# Mutating a minibinder against L-2,4-diaminobutyric acid acetyltransferase

The target is L-2,4-diaminobutyric acid acetyltransferase from Actinomycetes.

Target sequence: MLPFNEVPHAPVRDTTTIRPPAASHGADMWRVARDSDELDLNSSYKYMLFARDFARTCRVAVVGDRVVAFVLGYRRPEAPERLFVWQIAVDEDHRGAGLAGRLLDDLVTVGDTESPVVFVETTITDDNTASQRLFAAFAERRSAPNEVSDLFDGPDFPDRHDAERLHRIGPIPSPVRG

Starting binder: MSALERARERLAGFDPEGMPPEQQRAAEALIDAIIRYYEDPRIRAQARALLRYLEREGDPDDAAFFRSIIEELDR

In silico complex, binder last:
């Protein structure tokens, strides 16, 4: 028989914690990106700077002491109500459990009542169907439009790079609805 | 008459027709947030964020209209 304080429908010991990164998590985020299917691994220095300077717009998923997923983003300086999501990565062993979606949800809903996110923006290449589904599902959960437009064409890049299309999700509705 | 009742009357006269689609959706979301302005601090924050968006990217007369309503609600 279950003790009276253990509810059958509530998980009690979920070991996955989603939080802003600590500065020390920069190296861990780099490892997750290196070990993922990401096409463009950035220098470890960039992940370390994001963990230090942009923690409020980033999240890590931690199981035990191990970072297993992250999202990196920033508020656009000229339009701070717009959160640009730069990169999401999930360790291979933790894929298929909705962790990337949980990172996005946490990033947008947790926090400062004085500075809400109104738009989520990201760029996605045409062949990245996993990211396209991820952000479409996010928009659907938020009851928000998802507009797709051209941003950077392949020839605009000085190196070999596929076109990056802008996905703009919003306005994200008020958190309380009557 | 309360500030909210005055806001509802002013908003009834606002026509979003002709706005660019993203701005129209933001104006509609802003109207909803204004109607619910005193229900939750998060709704107030959303209204202010939507207003800042319209001030930056929208028609200045539309932005000033919404600004004046929010300023009255904040008194």
């Amino acid at each position: 028989m279950l003790p009276f304080n253990e509810v059958p429908h509530a998980p009690v010991r979920d070991t996955t914690t989603i939080r802003p990164p600590a500065a020390s998590h920069g190296a861990d985020m780099w490892r997750v990106a290196r070990d993922s299917d990401e096409l463009d691994l950035n220098s470890s220095y960039k992940y370390m700077l994001f963990a230090r300077d942009f923690a409020r717009t980033c999240r890590v998923a931690v199981v035990g002491d191990r970072v297993v997923a992250f999202v990196l983003g920033y508020r656009r300086p000229e339009a701070p109500e717009r959160l640009f999501v730069w990169q999401i990565a999930v360790d291979e062993d933790h894929r298929g459990a909705g962790l990337a979606g949980r990172l996005l949800d946490d990033l947008v809903t947790v926090g400062d009542t004085e500075s809400p996110v109104v738009f989520v923006e990201t760029t996605i290449t045409d062949d990245n169907t996993a990211s396209q589904r991820l952000f479409a599902a996010f928009a659907e959960r938020r009851s928000a439009p998802n507009e797709v437009s051209d941003l950077f064409d392949g020839p605009d890049f000085p190196d070999r790079h596929d076109a990056e299309r802008l996905h703009r999700i919003g306005p994200i509705p008020s958190p309380v609805r009557g | 008459m309360s500030a909210l009742e005055r806001a509802r009357e002013r908003l009834a006269g606002f026509d979003p027709e002709g706005m660019p689609p993203e701005q129209q959706r933001a104006a509609e979301a802003l109207i909803d947030a204004i109607i619910r302005y005193y229900e939750d601090p998060r709704i107030r924050a959303q209204a202010r964020a939507l207003l800042r968006y319209l001030e930056r990217e929208g028609d200045p007369d539309d932005a000033a209209f919404f600004r004046s309503i929010i300023e009255e609600l904040d008194r």

Every structure here is computed, and every effect rests on how a prediction model scores the interface, with nothing measured.

## A45L

What does leucine do in place of A45, which sits in the binder's third helix and rests against target P116? The variant scores level with its parent, the starting design, which stays. L45 leans on target T113 instead, while binder Q46 picks up P116 and binder R42 forms a salt bridge with target D112. The contacts seem to be reshuffled for no net gain.

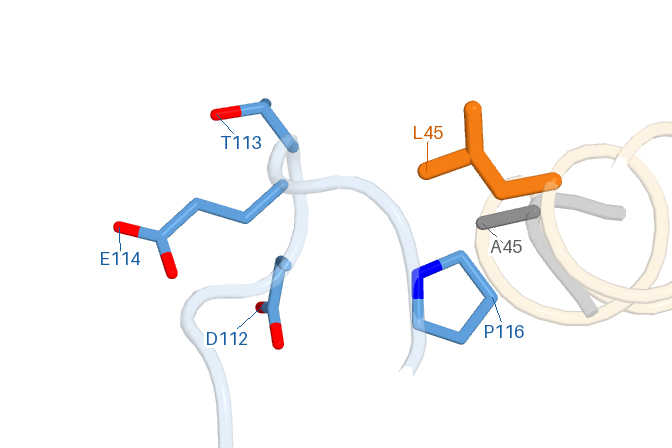
A45L beside target D112, T113 and P116, with the old side chain gray, the new one orange and target residues blue. In every panel, a dashed line is a polar contact in that particular model; the text goes by what most predictions agree on, which may be fewer bonds.

## D40P

Can proline replace D40, which lies against target V176 from the loop before the binder's third helix? This variant comes out far behind in the prediction, and the model cannot place it with confidence. Aspartate often caps the start of a helix by accepting hydrogen bonds from the backbone. Proline cannot, so the loss may concern the binder's own shape.

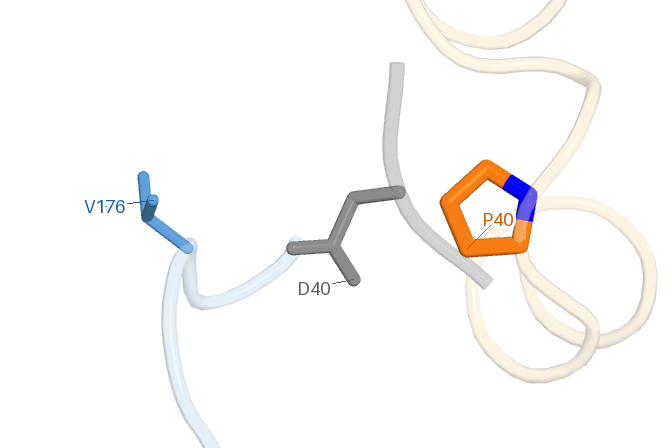
D40P next to target V176.

## Q46I

Q46, in the third helix, hydrogen-bonds to the backbone of target I172. What happens with isoleucine, whose side chain cannot? The score hardly moves, and the parent stays. I46 settles against target P116, and binder R56 stops packing against target E78. The new nonpolar contact plausibly makes up for the missing hydrogen bond.

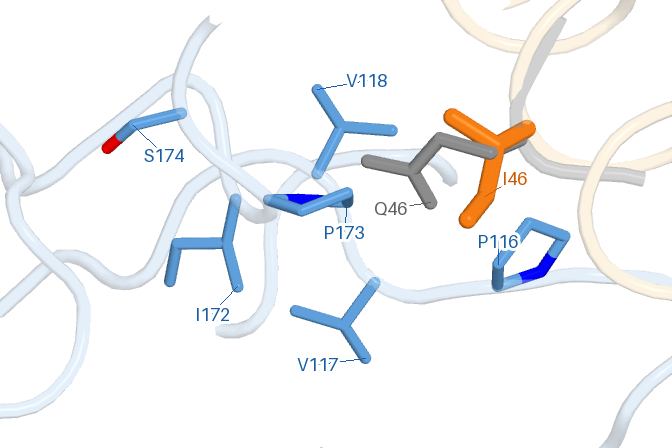
Q46I among target P116, V118, I172 and P173.

## D32A + D40V

How does the binder take the loss of two aspartates, D32 in the second helix, with no lasting target contact, and D40, against target V176? The pair scores far below the parent and has no reliable binding pose. Valine would lack the proposed helix cap, as proline does, but this variant cannot separate that from the effect of D32A.

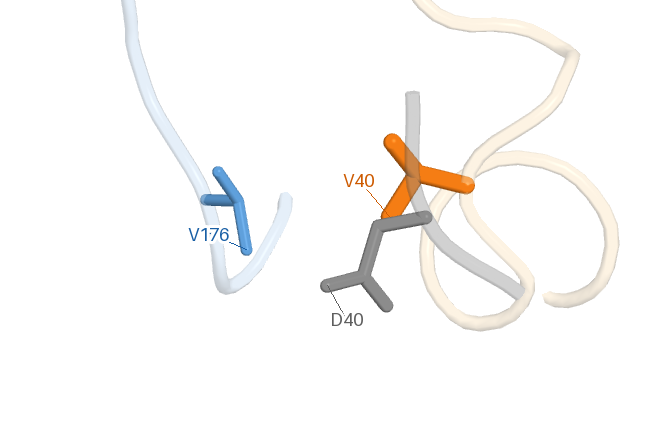
D40V near target V176, with the variant laid onto the parent's pose.

## A45E

Does glutamate suit the spot where binder A45 meets target P116? It is predicted to be harmful, and the binder's placement becomes uncertain. A charged group may fit poorly against the nonpolar proline ring, and the target's acidic E114 is nearby.

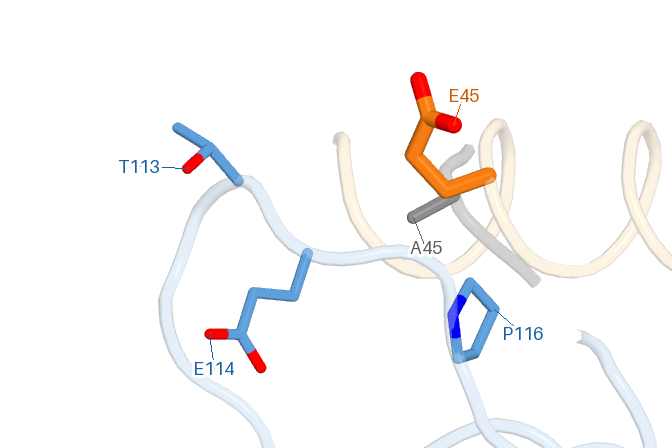
A45E beside target T113, E114 and P116.

## E57P

Binder E57 forms a salt bridge with target R82. What does proline do at this point in the third helix? The variant is inferior by the score and yields no trustworthy pose. Proline removes the negative charge and also disrupts helical hydrogen bonding, so either could be responsible.

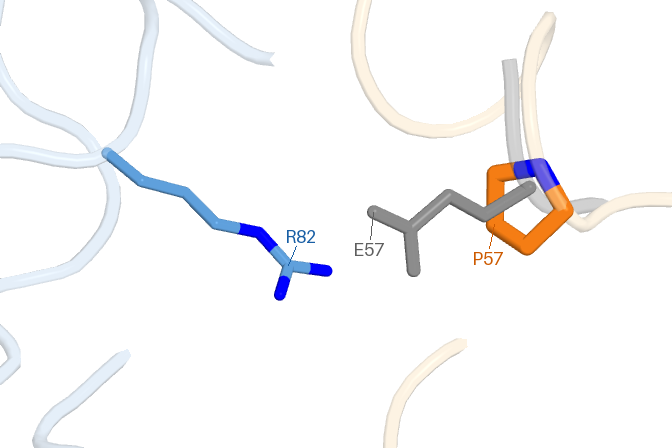
E57P opposite target R82.

## A45R

What about a positive charge in place of the alanine touching target P116? A45R comes out behind in the prediction, without a dependable pose. With glutamate also harmful and leucine harmless, the trouble at binder position 45 looks like charge of either sign more than size alone.

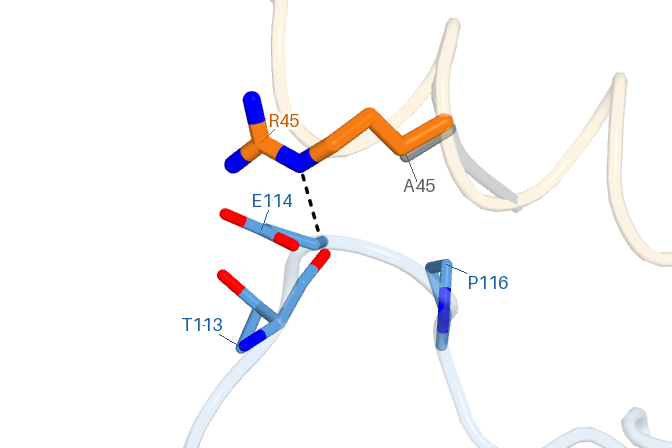
A45R beside target T113, E114 and P116.

## Q46Y

What if tyrosine takes over from Q46 and its hydrogen bond to the backbone of target I172? The variant scores above the starting design and becomes the parent. Y46 keeps that bond, adds one to the backbone of target S174, and lies against target V118, P173 and S174.

Some contacts go: binder E22 loses its salt bridge to target R82, and binder A49 and Y53 stop packing against target P116 and E81, respectively. The likely advantage is that tyrosine offers a broad ring and a hydrogen-bonding group together, where isoleucine offers only nonpolar surface.

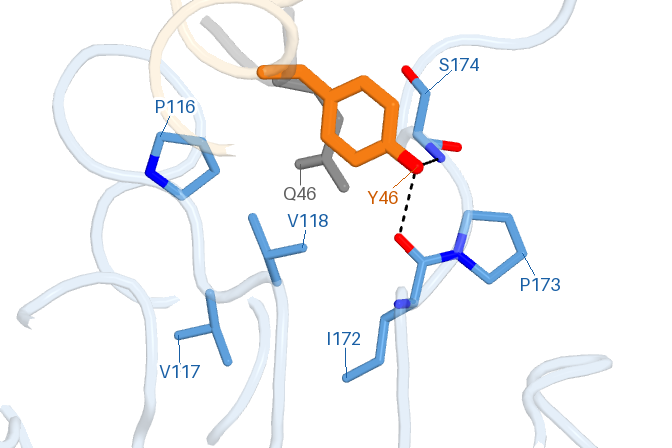
Q46Y among target V118, I172, P173 and S174.

## E57Y

Can tyrosine stand in for binder E57, the salt-bridge partner of target R82? It scores below the Q46Y parent. Y57 does lie against R82, and binder E22 regains its own bridge to that arginine, but these apparently do not replace a negative charge at position 57.

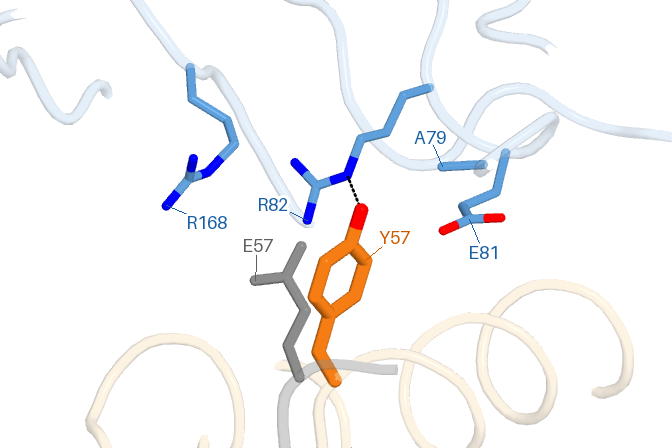
E57Y near target E81, R82 and R168.

## R42H

Early in the third helix, R42 rests on target T113 and V176. How does histidine compare? It is predicted to be harmless, though no help, so the parent is unchanged.

H42 keeps both contacts, reaches target P116 and hydrogen-bonds to the backbone of T113. Binder E22, Y53 and R56 regain contacts with target R82, E81 and E78, respectively, while binder Y46 loses its hydrogen bond to target S174. A busier interface does not necessarily score higher, and arginine seems dispensable here.

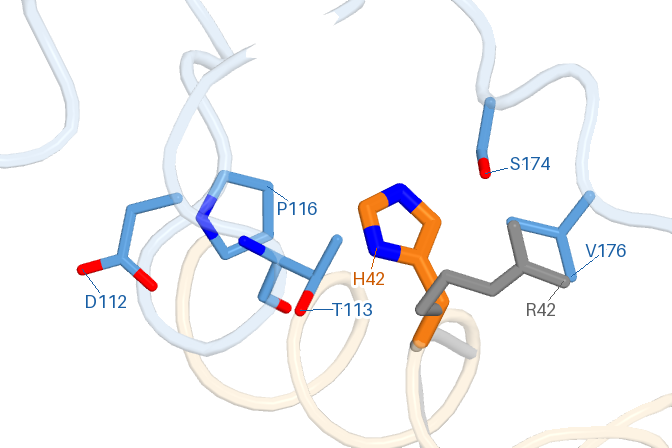
R42H among target T113, P116 and V176.

## E57R

What follows from reversing the charge of binder E57, which pairs with target R82? The variant is far inferior by the score, and the model finds no convincing way to seat it. Arginine would face a like charge on R82, with target R168 also close. Proline and tyrosine drop the attraction, whereas arginine probably adds repulsion too.

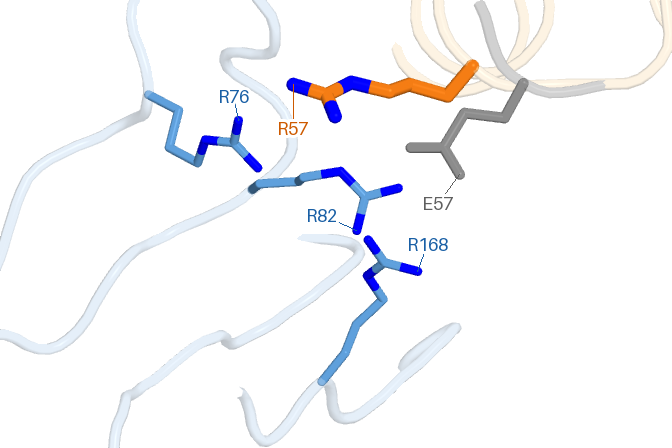
E57R near target R76, R82 and R168, with the variant laid onto the parent's pose.

## A29L

A29, in the binder's second helix, has no consistent contact with the target. Does a leucine there change anything? It comes out ahead in the prediction and joins Q46Y in the new parent.

L29 reaches target P171 and P173, whose rings offer nonpolar surface that alanine is probably too short to cover. Binder R25 also gains a hydrogen bond to the backbone of target S143, and binder Y53 returns to target E81, although binder L50 slips away from target V118.

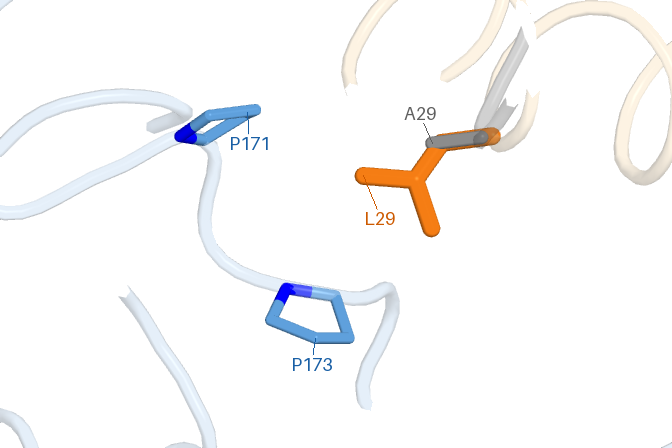
A29L beside target P171 and P173.

## D40V

How does valine alone fare in place of binder D40, against target V176, now that the parent carries Q46Y + A29L? It scores far below that parent, with no credible pose. D40V therefore does not need D32A to do damage. Pairing valine with valine sounds reasonable, but the result fits a structural job for aspartate that neither valine nor proline can do.

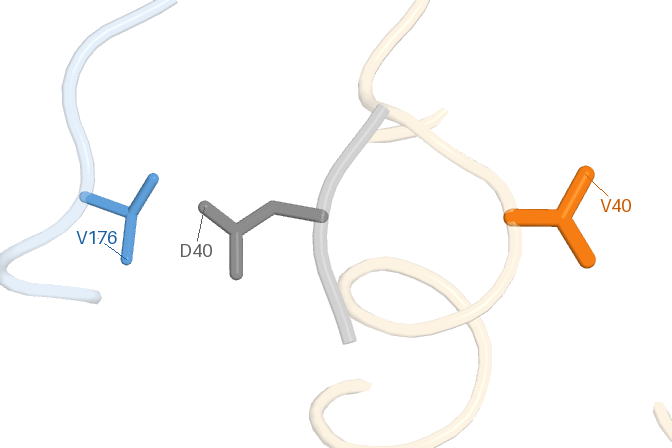
D40V next to target V176, with the variant laid onto the parent's pose.

## R36N + Y46I

Binder R36, in the second helix, hydrogen-bonds to the backbone of target V176. Binder Y46 does so with target I172 and S174, and lies against P173 and S174. What happens when asparagine and isoleucine replace them? The pair is predicted to be very harmful.

N36 has no lasting target contact, and I46 touches target P116 and P173 without hydrogen bonding. Binder Y53 also leaves target E81. New hydrogen bonds from binder R25 to the backbone of target R142 and P171, and a salt bridge from binder E57 to target R168, do not compensate. Losing the grip on the backbone from I172 to V176 is the likely cost, though each mutation's share is unknown.

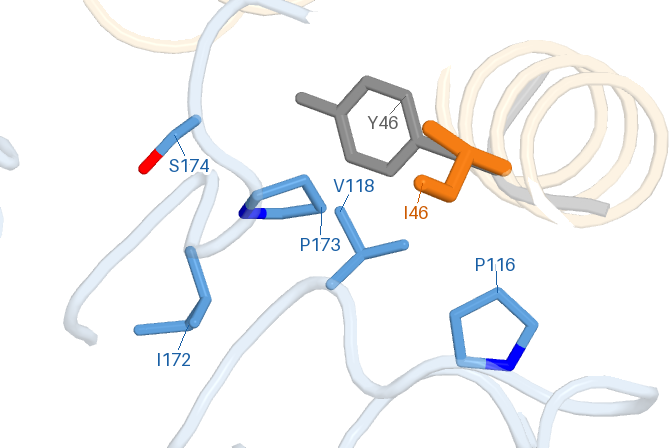
Y46I among target P116, I172, P173 and S174.

## R42A + Y46H

What if binder R42, on target T113 and V176, shrinks to alanine while binder Y46, bonded to the backbone of target I172 and S174, becomes histidine? The variant ties with the parent, which stays.

A42 only grazes target V176, and binder R56 loses a hydrogen bond to target E78. H46, however, reproduces tyrosine's hydrogen bonds and its packing against target P173 and S174. This suggests that a polar aromatic ring is what counts at position 46, although histidine is not tested alone.

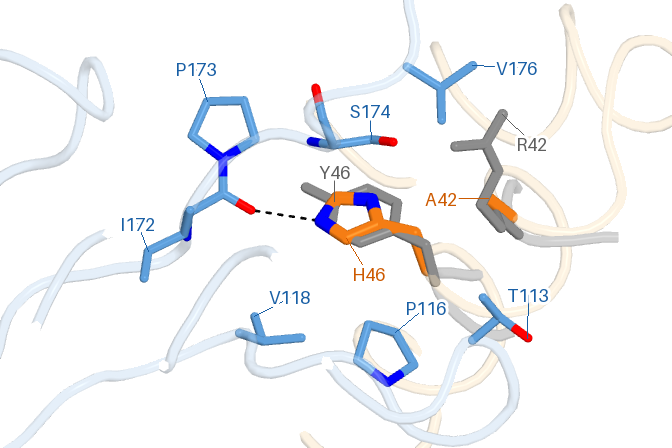
R42A + Y46H near target T113, I172, P173, S174 and V176.

## I43V

Does it matter if I43, which touches target V176 from the third helix, is shortened to valine? The prediction is essentially unchanged, and the parent keeps isoleucine. V43 still meets V176, so the extra carbon appears to contribute little.

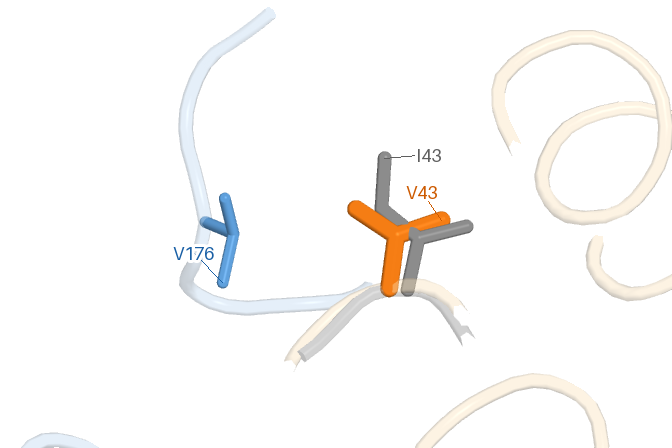
I43V against target V176.

## E17S + L50V

Binder E17 sits in a loop with no regular target contact, and L50, in the third helix, only brushes target V118 and P171. What do serine and valine do in their places? Together they are superior by the score, and both are carried forward.

S17 makes no regular contact either, but V50 packs against target V118. Binder Y46 gains target P116 while giving up its hydrogen bond to S174, and binder R56 loses its hydrogen bond to target E78. The shorter valine may let the helix sit more snugly, but neither mutation is isolated, and the contacts would not explain any effect of S17.

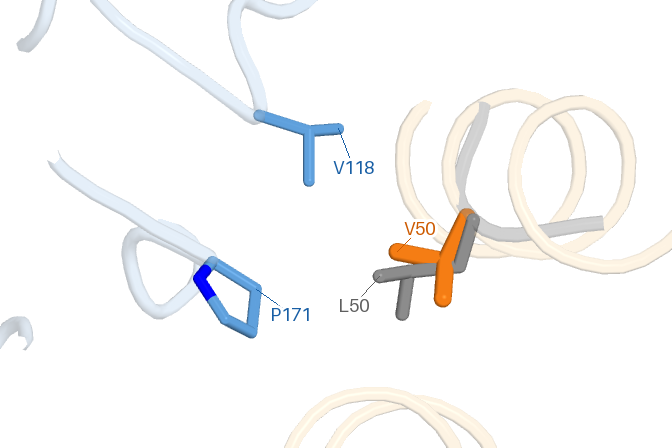
L50V near target V118 and P171.

## R36L + R42D

Can leucine and aspartate replace binder R36, bonded to the backbone of target V176, and binder R42, resting on target T113 and V176? The variant comes out far behind in the prediction and is set aside.

L36 makes no persistent target contact, and D42 keeps only T113. Since position 42 tolerates other changes and both variants lacking R36 fall sharply, the lost hydrogen bond is a natural suspect. But R36 is never changed alone, and D42 also brings a negative charge toward the target loop carrying D112 and E114.

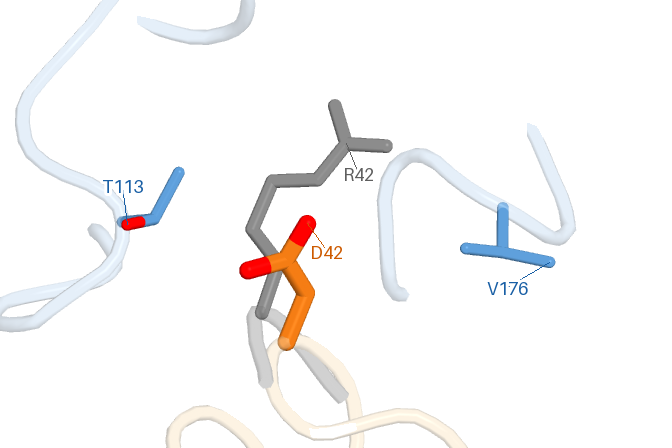
R42D beside target T113 and V176.

## The resulting design and what the target asks for

The best design carries E17S + A29L + Q46Y + L50V. It scores far above the start, and its interface is predicted with confidence.

Final binder: MSALERARERLAGFDPSGMPPEQQRAAELLIDAIIRYYEDPRIRAYARAVLRYLEREGDPDDAAFFRSIIEELDR

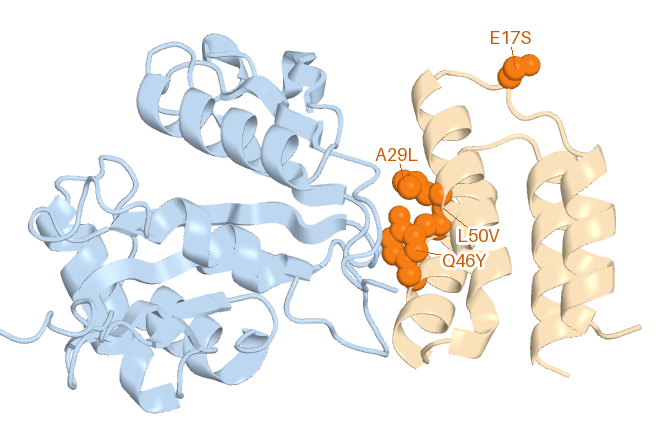
The whole final complex, with the target pale blue, the binder pale orange and the side chains that differ from the start as orange spheres.

The predictions favor a binder that covers the target's proline-rich loops and hydrogen-bonds to their exposed backbone. Binder position 46 does best with a polar aromatic residue, tyrosine or possibly histidine, reaching the backbone of target I172. Position 29 benefits from leucine against target P171 and P173. Valine at position 50 fits against target V118, though its gain is seen only together with E17S.

Around target V176, the predictions favor keeping binder D40 and probably R36, with isoleucine or valine at position 43. Position 42 is more forgiving, accepting histidine and, alongside Y46H, alanine. At the other end of the site, position 57 needs a negative charge facing target R82. Binder E22, R25, Y53 and R56 also contact the target in the model, but their preferences are untested.

The changes to avoid, by these predictions, are a charged side chain at binder position 45, proline or valine at 40, and removal or reversal of the charge at 57. Replacing R36 is also risky, on the evidence of paired mutations.